# Minibinder replacements against a PadR-like regulator

A tryptophan, with tyrosines for neighbours, marks the site considered here on the target, a transcriptional regulator of the PadR-like family.

Target sequence: MSLKHALLGFLNYGSMSGYDLKQCFDQSIQHFWSANLSQIYPTLSQLEEEGLLTMEVAYQEDRPNRKVYHITEAGRAELRRWLREPMETPPQRQPFLVKVFFGGNIAKEDLLAQLRCQLSLHKEQVSAYQGPVRKVLQQYIEATGLAQEGLFWGLTLEAGIKQKKAWIEWLEEAIVKIESLDMPVTKD

Starting minibinder, 65 residues: SKLTEDEFKEQVKEIIEEGEKAEDKQPYIDAALALMRRFNKEHPGDEEAEKLQERGGFRLFRLVR

Computed backbone of the complex, before any changes:
Amino acid sequence: MSLKHALLGFLNYGSMSGYDLKQCFDQSIQHFWSANLSQIYPTLSQLEEEGLLTMEVAYQEDRPNRKVYHITEAGRAELRRWLREPMETPPQRQPFLVKVFFGGNIAKEDLLAQLRCQLSLHKEQVSAYQGPVRKVLQQYIEATGLAQEGLFWGLTLEAGIKQKKAWIEWLEEAIVKIESLDMPVTKD
Amino acid sequence: SKLTEDEFKEQVKEIIEEGEKAEDKQPYIDAALALMRRFNKEHPGDEEAEKLQERGGFRLFRLVR
Repeated sequence: MSLKHALLGFLNYGSMSGYDLKQCFDQSIQHFWSANLSQIYPTLSQLEEEGLLTMEVAYQEDRPNRKVYHITEAGRAELRRWLREPMETPPQRQPFLVKVFFGGNIAKEDLLAQLRCQLSLHKEQVSAYQGPVRKVLQQYIEATGLAQEGLFWGLTLEAGIKQKKAWIEWLEEAIVKIESLDMPVTKD
Repeated sequence: SKLTEDEFKEQVKEIIEEGEKAEDKQPYIDAALALMRRFNKEHPGDEEAEKLQERGGFRLFRLVR
């Protein structure tokens, strides 16, 4: 997945500092892509070297100066090129499924505790997204009339909700099955 | 008088920055939505105003989570 294209996408909405970009990242696409400042800043430097953005120093009273990044027309063209590019399904890595696959190597109650923890986490996240996040998105669309932009943002939100609901359904079924097992447990 | 583009940008920024510091985010979410509703009403069909609202709407979601 390309961190540089996510950064270009955010800067296409308007010029921002690296801190602003981190905040936008955490509040919009964190549910399917995470990044930290140690990845963001080198990527911004690379994009500047490639001519896809520019940087200027914004002077601030009583605060450290901050770097503000501006997308260039070349950066917009690169974003559009990437958005049109066909993409393969990436290899999936699911560390929790590895735990379940080898779960017979620990006590039944330890495995159930892992499953119940995951179930609780996914339920909290679904509750947040189906409630406050979805409501604010709907209110934003009504307030601004920007139905098309709201559609694209909503599509990624609904994908996240559906993925978490699928995990919840599977976790509930797995817990029932494991609870009913008469498992001899090897510990050590 | 109508809310200018510069006033909208600065007021959205201020609302979001104060909301990020607050324990209760809801009053700031409500204030930002009211500001966007007013701005849209005062600038119907204005493409530059639409771009500013898209940017402001994106920032609004900083407060929801």

All structures and binding changes come from a computer model's assessment of predicted interfaces, not from measurement. Each round compares one binder replacement with the parent, the best design so far.

## Round 1: Q53A

Alanine replaces Gln53 in binder helix 3. The starting design cannot be placed reliably on the target, so its contacts are unknown. The variant ranks lower and is also unplaced, leaving no structural explanation.

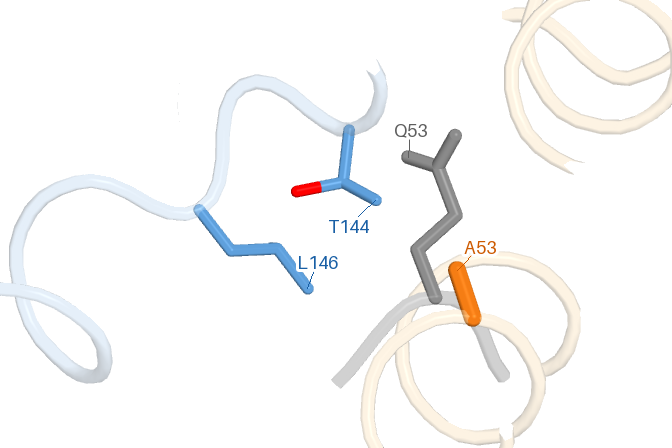
Q53A near target Thr144 and Leu146, with the old side chain gray, the new one orange and target residues blue. In every panel, a dashed line is a polar contact in that particular model; the description keeps to bonds found in a majority of the models.

## Round 2: R62Y

Arg62 in helix 3 trades its positive charge for an aromatic ring. The replacement is predicted to be neutral, and the parent stays. Neither side chain yields a dependable pose.

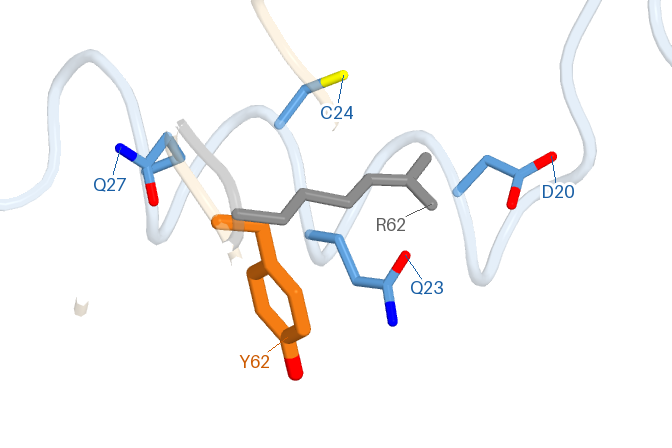
R62Y with target Asp20, Gln23, Cys24 and Gln27.

## Round 3: L33W

Leu33 in binder helix 2 becomes a much larger tryptophan. The result is a predicted loss. The bulk may be hard to accommodate, though the pose is too uncertain to tell.

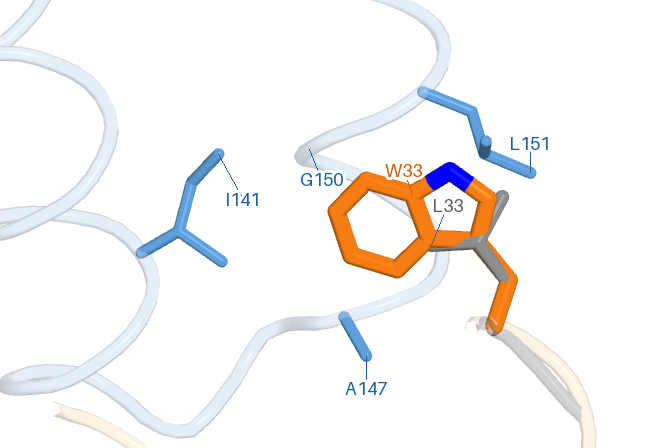
L33W near target Ile141, Ala147 and Leu151, with the parent overlaid on the new pose.

## Round 4: G57V

Valine adds a branched side chain at Gly57 in helix 3. This is predicted to be deleterious. Placement remains unresolved, but crowding or valine's modest helix propensity could contribute.

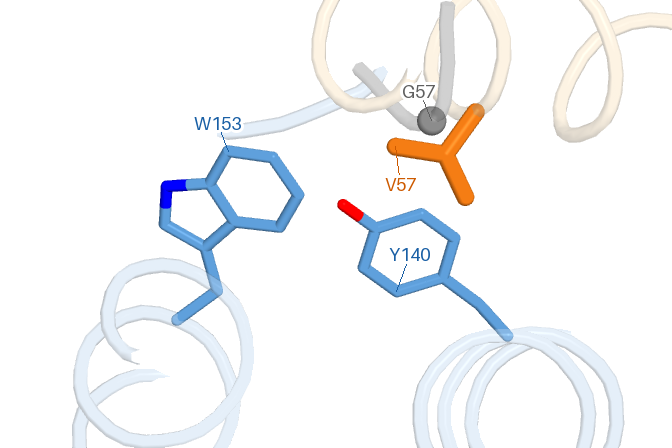
G57V with target Tyr140 and Trp153.

## Round 5: F61R

Charged arginine replaces the aromatic Phe61 of helix 3. The change is expected to reduce affinity. No reliable contacts emerge, so the loss of nonpolar surface is only a possible cause.

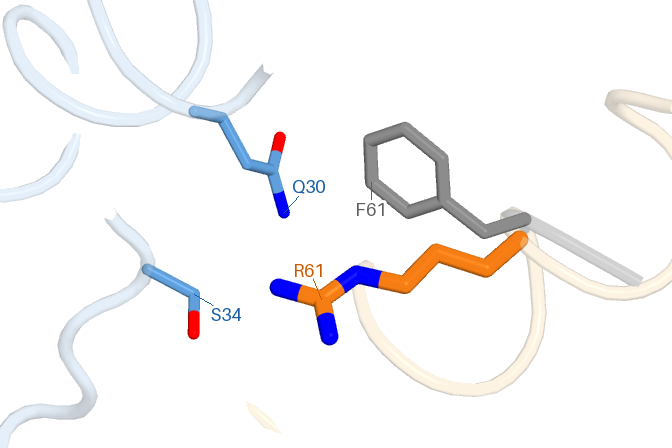
F61R near target Gln30 and Ser34, with the parent overlaid on the new pose.

## Round 6: L60S

Leu60 in helix 3 shrinks to a polar serine. The design ranks lower, still without a settled pose. Serine may offer too little hydrophobic surface or support the helix less well.

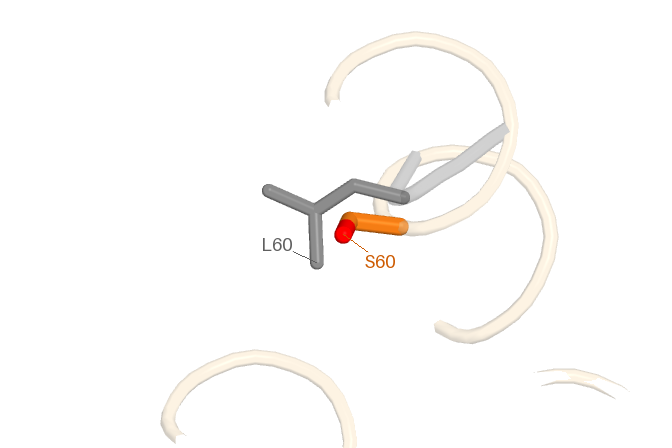
L60S with the parent overlaid on the new pose and no target residue near enough to draw.

## Round 7: F61P

Proline takes the place of binder Phe61. A predicted loss follows. Contacts cannot be assigned, but proline removes both the aromatic ring and a backbone hydrogen-bond donor, and may distort the helix.

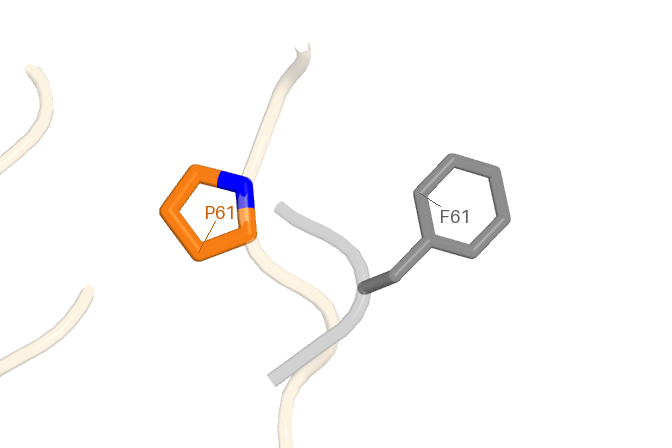
F61P with the parent overlaid on the new pose and no target residue within drawing range.

## Round 8: F58H

Phe58 in helix 3 becomes histidine, a smaller, more polar ring. The ranking is essentially unchanged, so phenylalanine stays. With both poses uncertain, this says little about what the position prefers.

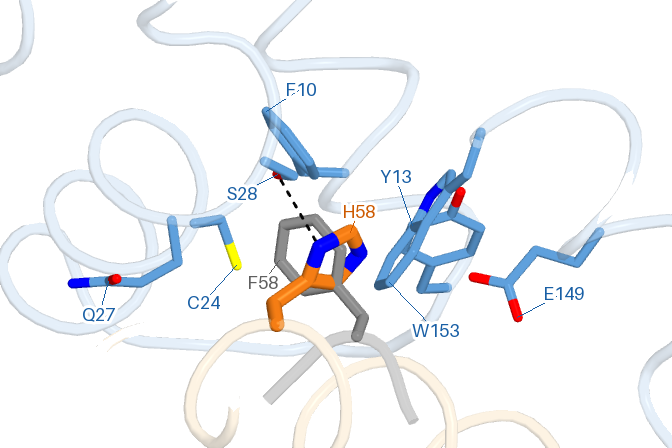
F58H with target residues including Phe10, Tyr13, Cys24 and Trp153.

## Round 9: F61N

Binder Phe61 is exchanged for asparagine, a short amide. The replacement is predicted to be deleterious. The pose stays doubtful, though losing a large hydrophobic group may again matter.

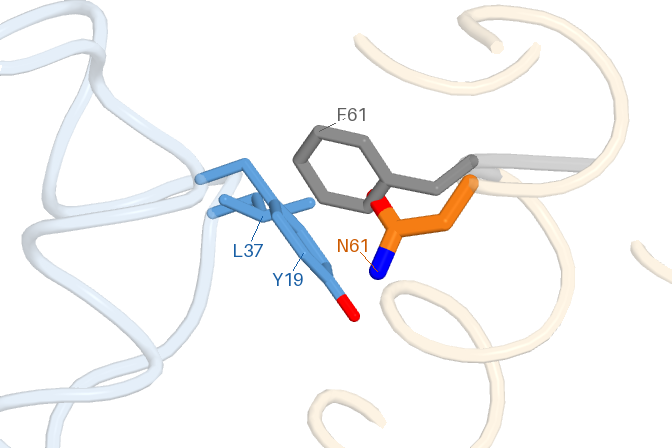
F61N near target Tyr19 and Leu37, with the parent overlaid on the new pose.

## Round 10: F61L

Leucine puts an aliphatic side chain in place of binder Phe61. It ranks lower, with no trustworthy placement. Taken with arginine, proline and asparagine, this suggests that the ring's size or shape matters beyond hydrophobicity alone.

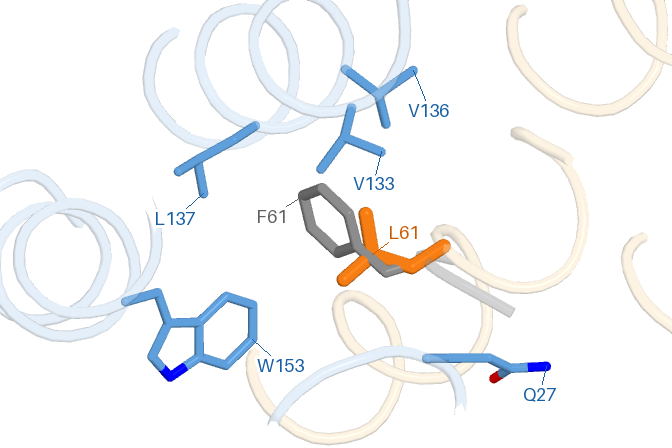
F61L with target Gln27, Val133, Val136, Leu137 and Trp153.

## Round 11: E54I

Isoleucine replaces Glu54 in helix 3, whose contacts in the starting design are unknown. The predicted gain is large, and this variant becomes the parent.

The binder now adopts a well-defined pose, with Ile54 against target Tyr13, Glu149 and Trp153. A nonpolar side chain probably suits the two aromatic rings, whereas glutamate in the same spot would bring its negative charge close to Glu149.

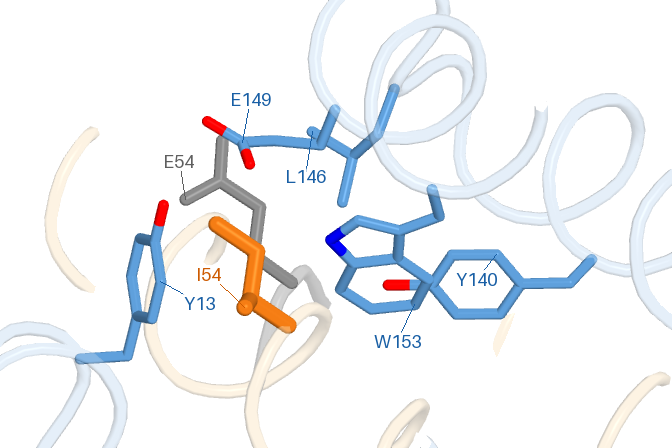
E54I with target Tyr13, Tyr140, Leu146, Glu149 and Trp153.

## Round 12: M36I

Met36 in binder helix 2, which rests against target Tyr140 and Thr144, becomes isoleucine. The variant ranks far lower.

Ile36 only grazes target Tyr140, Ala143 and Thr144. Binder Gln53 loses its packing with Thr144, and binder Leu60 with Tyr140. New contacts from Ile54 to target Leu146 and from Phe61 to target Gln27 do not compensate. The shorter, branched side chain seems to fill methionine's space poorly.

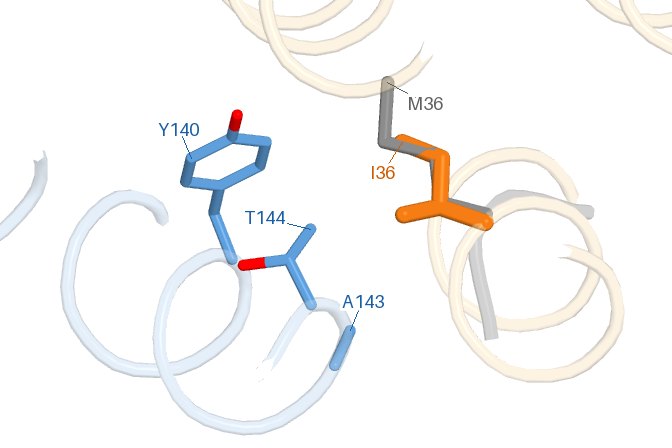
M36I with target Tyr140, Ala143 and Thr144.

## Round 13: R37K

Lysine replaces Arg37 of helix 2, which forms a salt bridge with target Glu142 and touches Ala143. The change is expected to enhance affinity and is carried forward alongside E54I.

Lys37 keeps the Ala143 contact but lacks the salt bridge. Elsewhere, binder Phe61 gains contact with target Gln27 and a backbone-to-backbone hydrogen bond with Ser28, while binder Lys51 approaches the like-charged target Arg76. A small shift of the binder may account for the benefit, which the contacts at position 37 do not explain.

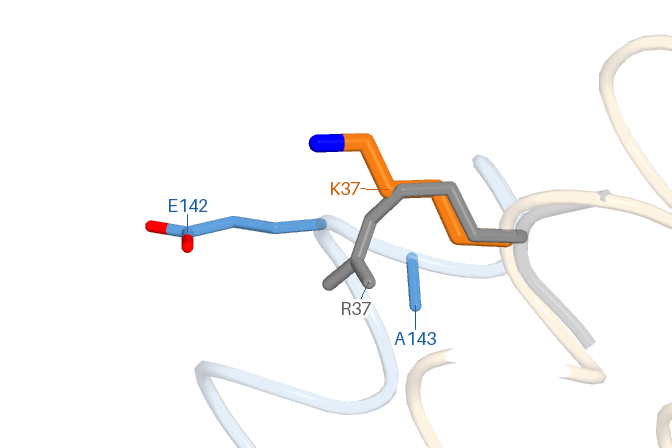
R37K with target Glu142 and Ala143.

## Round 14: M36H

Binder Met36, still lying against target Tyr140 and Thr144, becomes histidine. This brings a large predicted loss.

His36 touches both residues, but binder Asn40 loses its hydrogen bond to the target's Ala143 backbone, and binder Leu60 parts from Tyr140. Since isoleucine also costs the Leu60 contact, methionine's flexible chain may be what lets neighbouring residues settle onto the target.

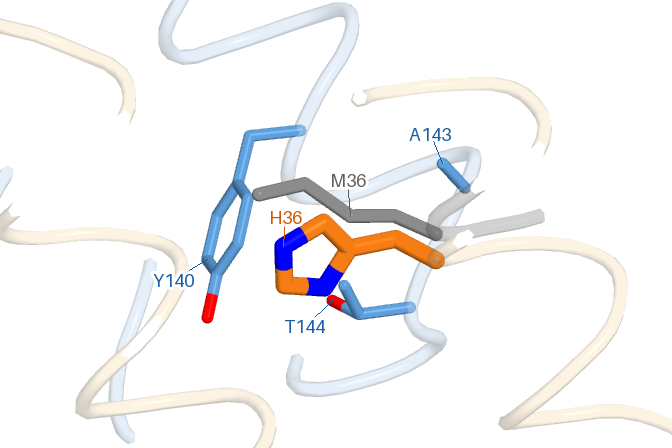
M36H with target Tyr140, Ala143 and Thr144.

## Round 15: N40H

Histidine replaces Asn40 of helix 2, which hydrogen-bonds to the backbone of target Ala143 and Thr144 and leans on Thr144. The replacement is predicted to be strongly deleterious.

His40 retains both Thr144 interactions and reaches target Gly145, but the Ala143 bond is gone. Binder Arg55 leaves target Tyr13 and Gly14, and Phe61 leaves target Gln27, although Phe58 now meets target Ser28. The compact amide probably fits this helix end in a way the ring cannot.

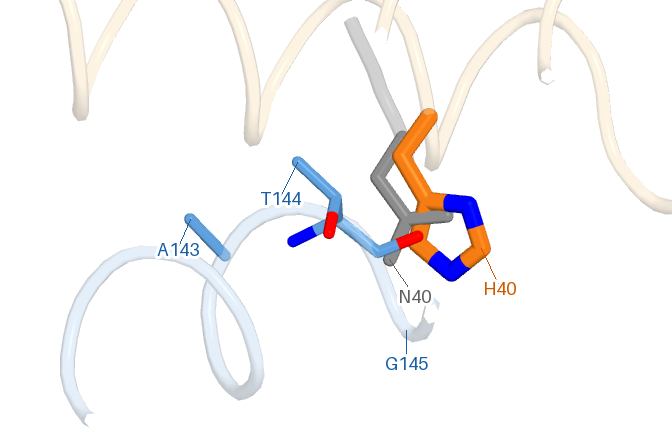
N40H with target Ala143, Thr144 and Gly145.

## E54I with R37K

The best design combines E54I and R37K, ranks far higher than the start and has a confidently predicted interface.

Final sequence: SKLTEDEFKEQVKEIIEEGEKAEDKQPYIDAALALMKRFNKEHPGDEEAEKLQIRGGFRLFRLVR

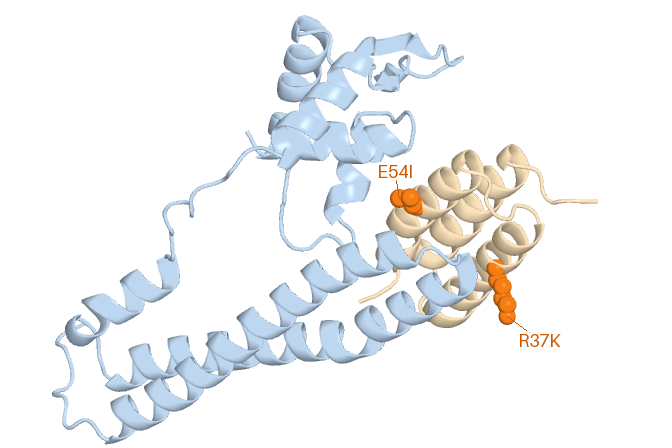
The final complex, with the target pale blue, the binder pale orange and the E54I and R37K side chains as orange spheres.

## What this target wants from a binder

On binder helix 3, the predictions favor nonpolar isoleucine over glutamate at position 54, facing target Tyr13, Glu149 and Trp153. They also favor phenylalanine at 61, which in the final model lies against target Gln27, Ile29, Val133, Val136 and Leu137. Binder Leu60 meets target Val136 and Tyr140, and Gln53 meets target Thr144. Both outrank smaller substitutes, though only in the starting background. Binder Phe58 and Arg62 also touch the target, but their neutral replacements predate a reliable pose.

On helix 2, the predictions favor flexible methionine at 36 against target Tyr140 and Thr144, and asparagine at 40 bonding to the target backbone. Lysine is preferred at 37, even at the cost of a salt bridge.

The modelled liabilities to avoid are an acid at 54, extra bulk at 33 or 57, isoleucine or histidine at 36, histidine at 40, and loss of the aromatic ring at 61.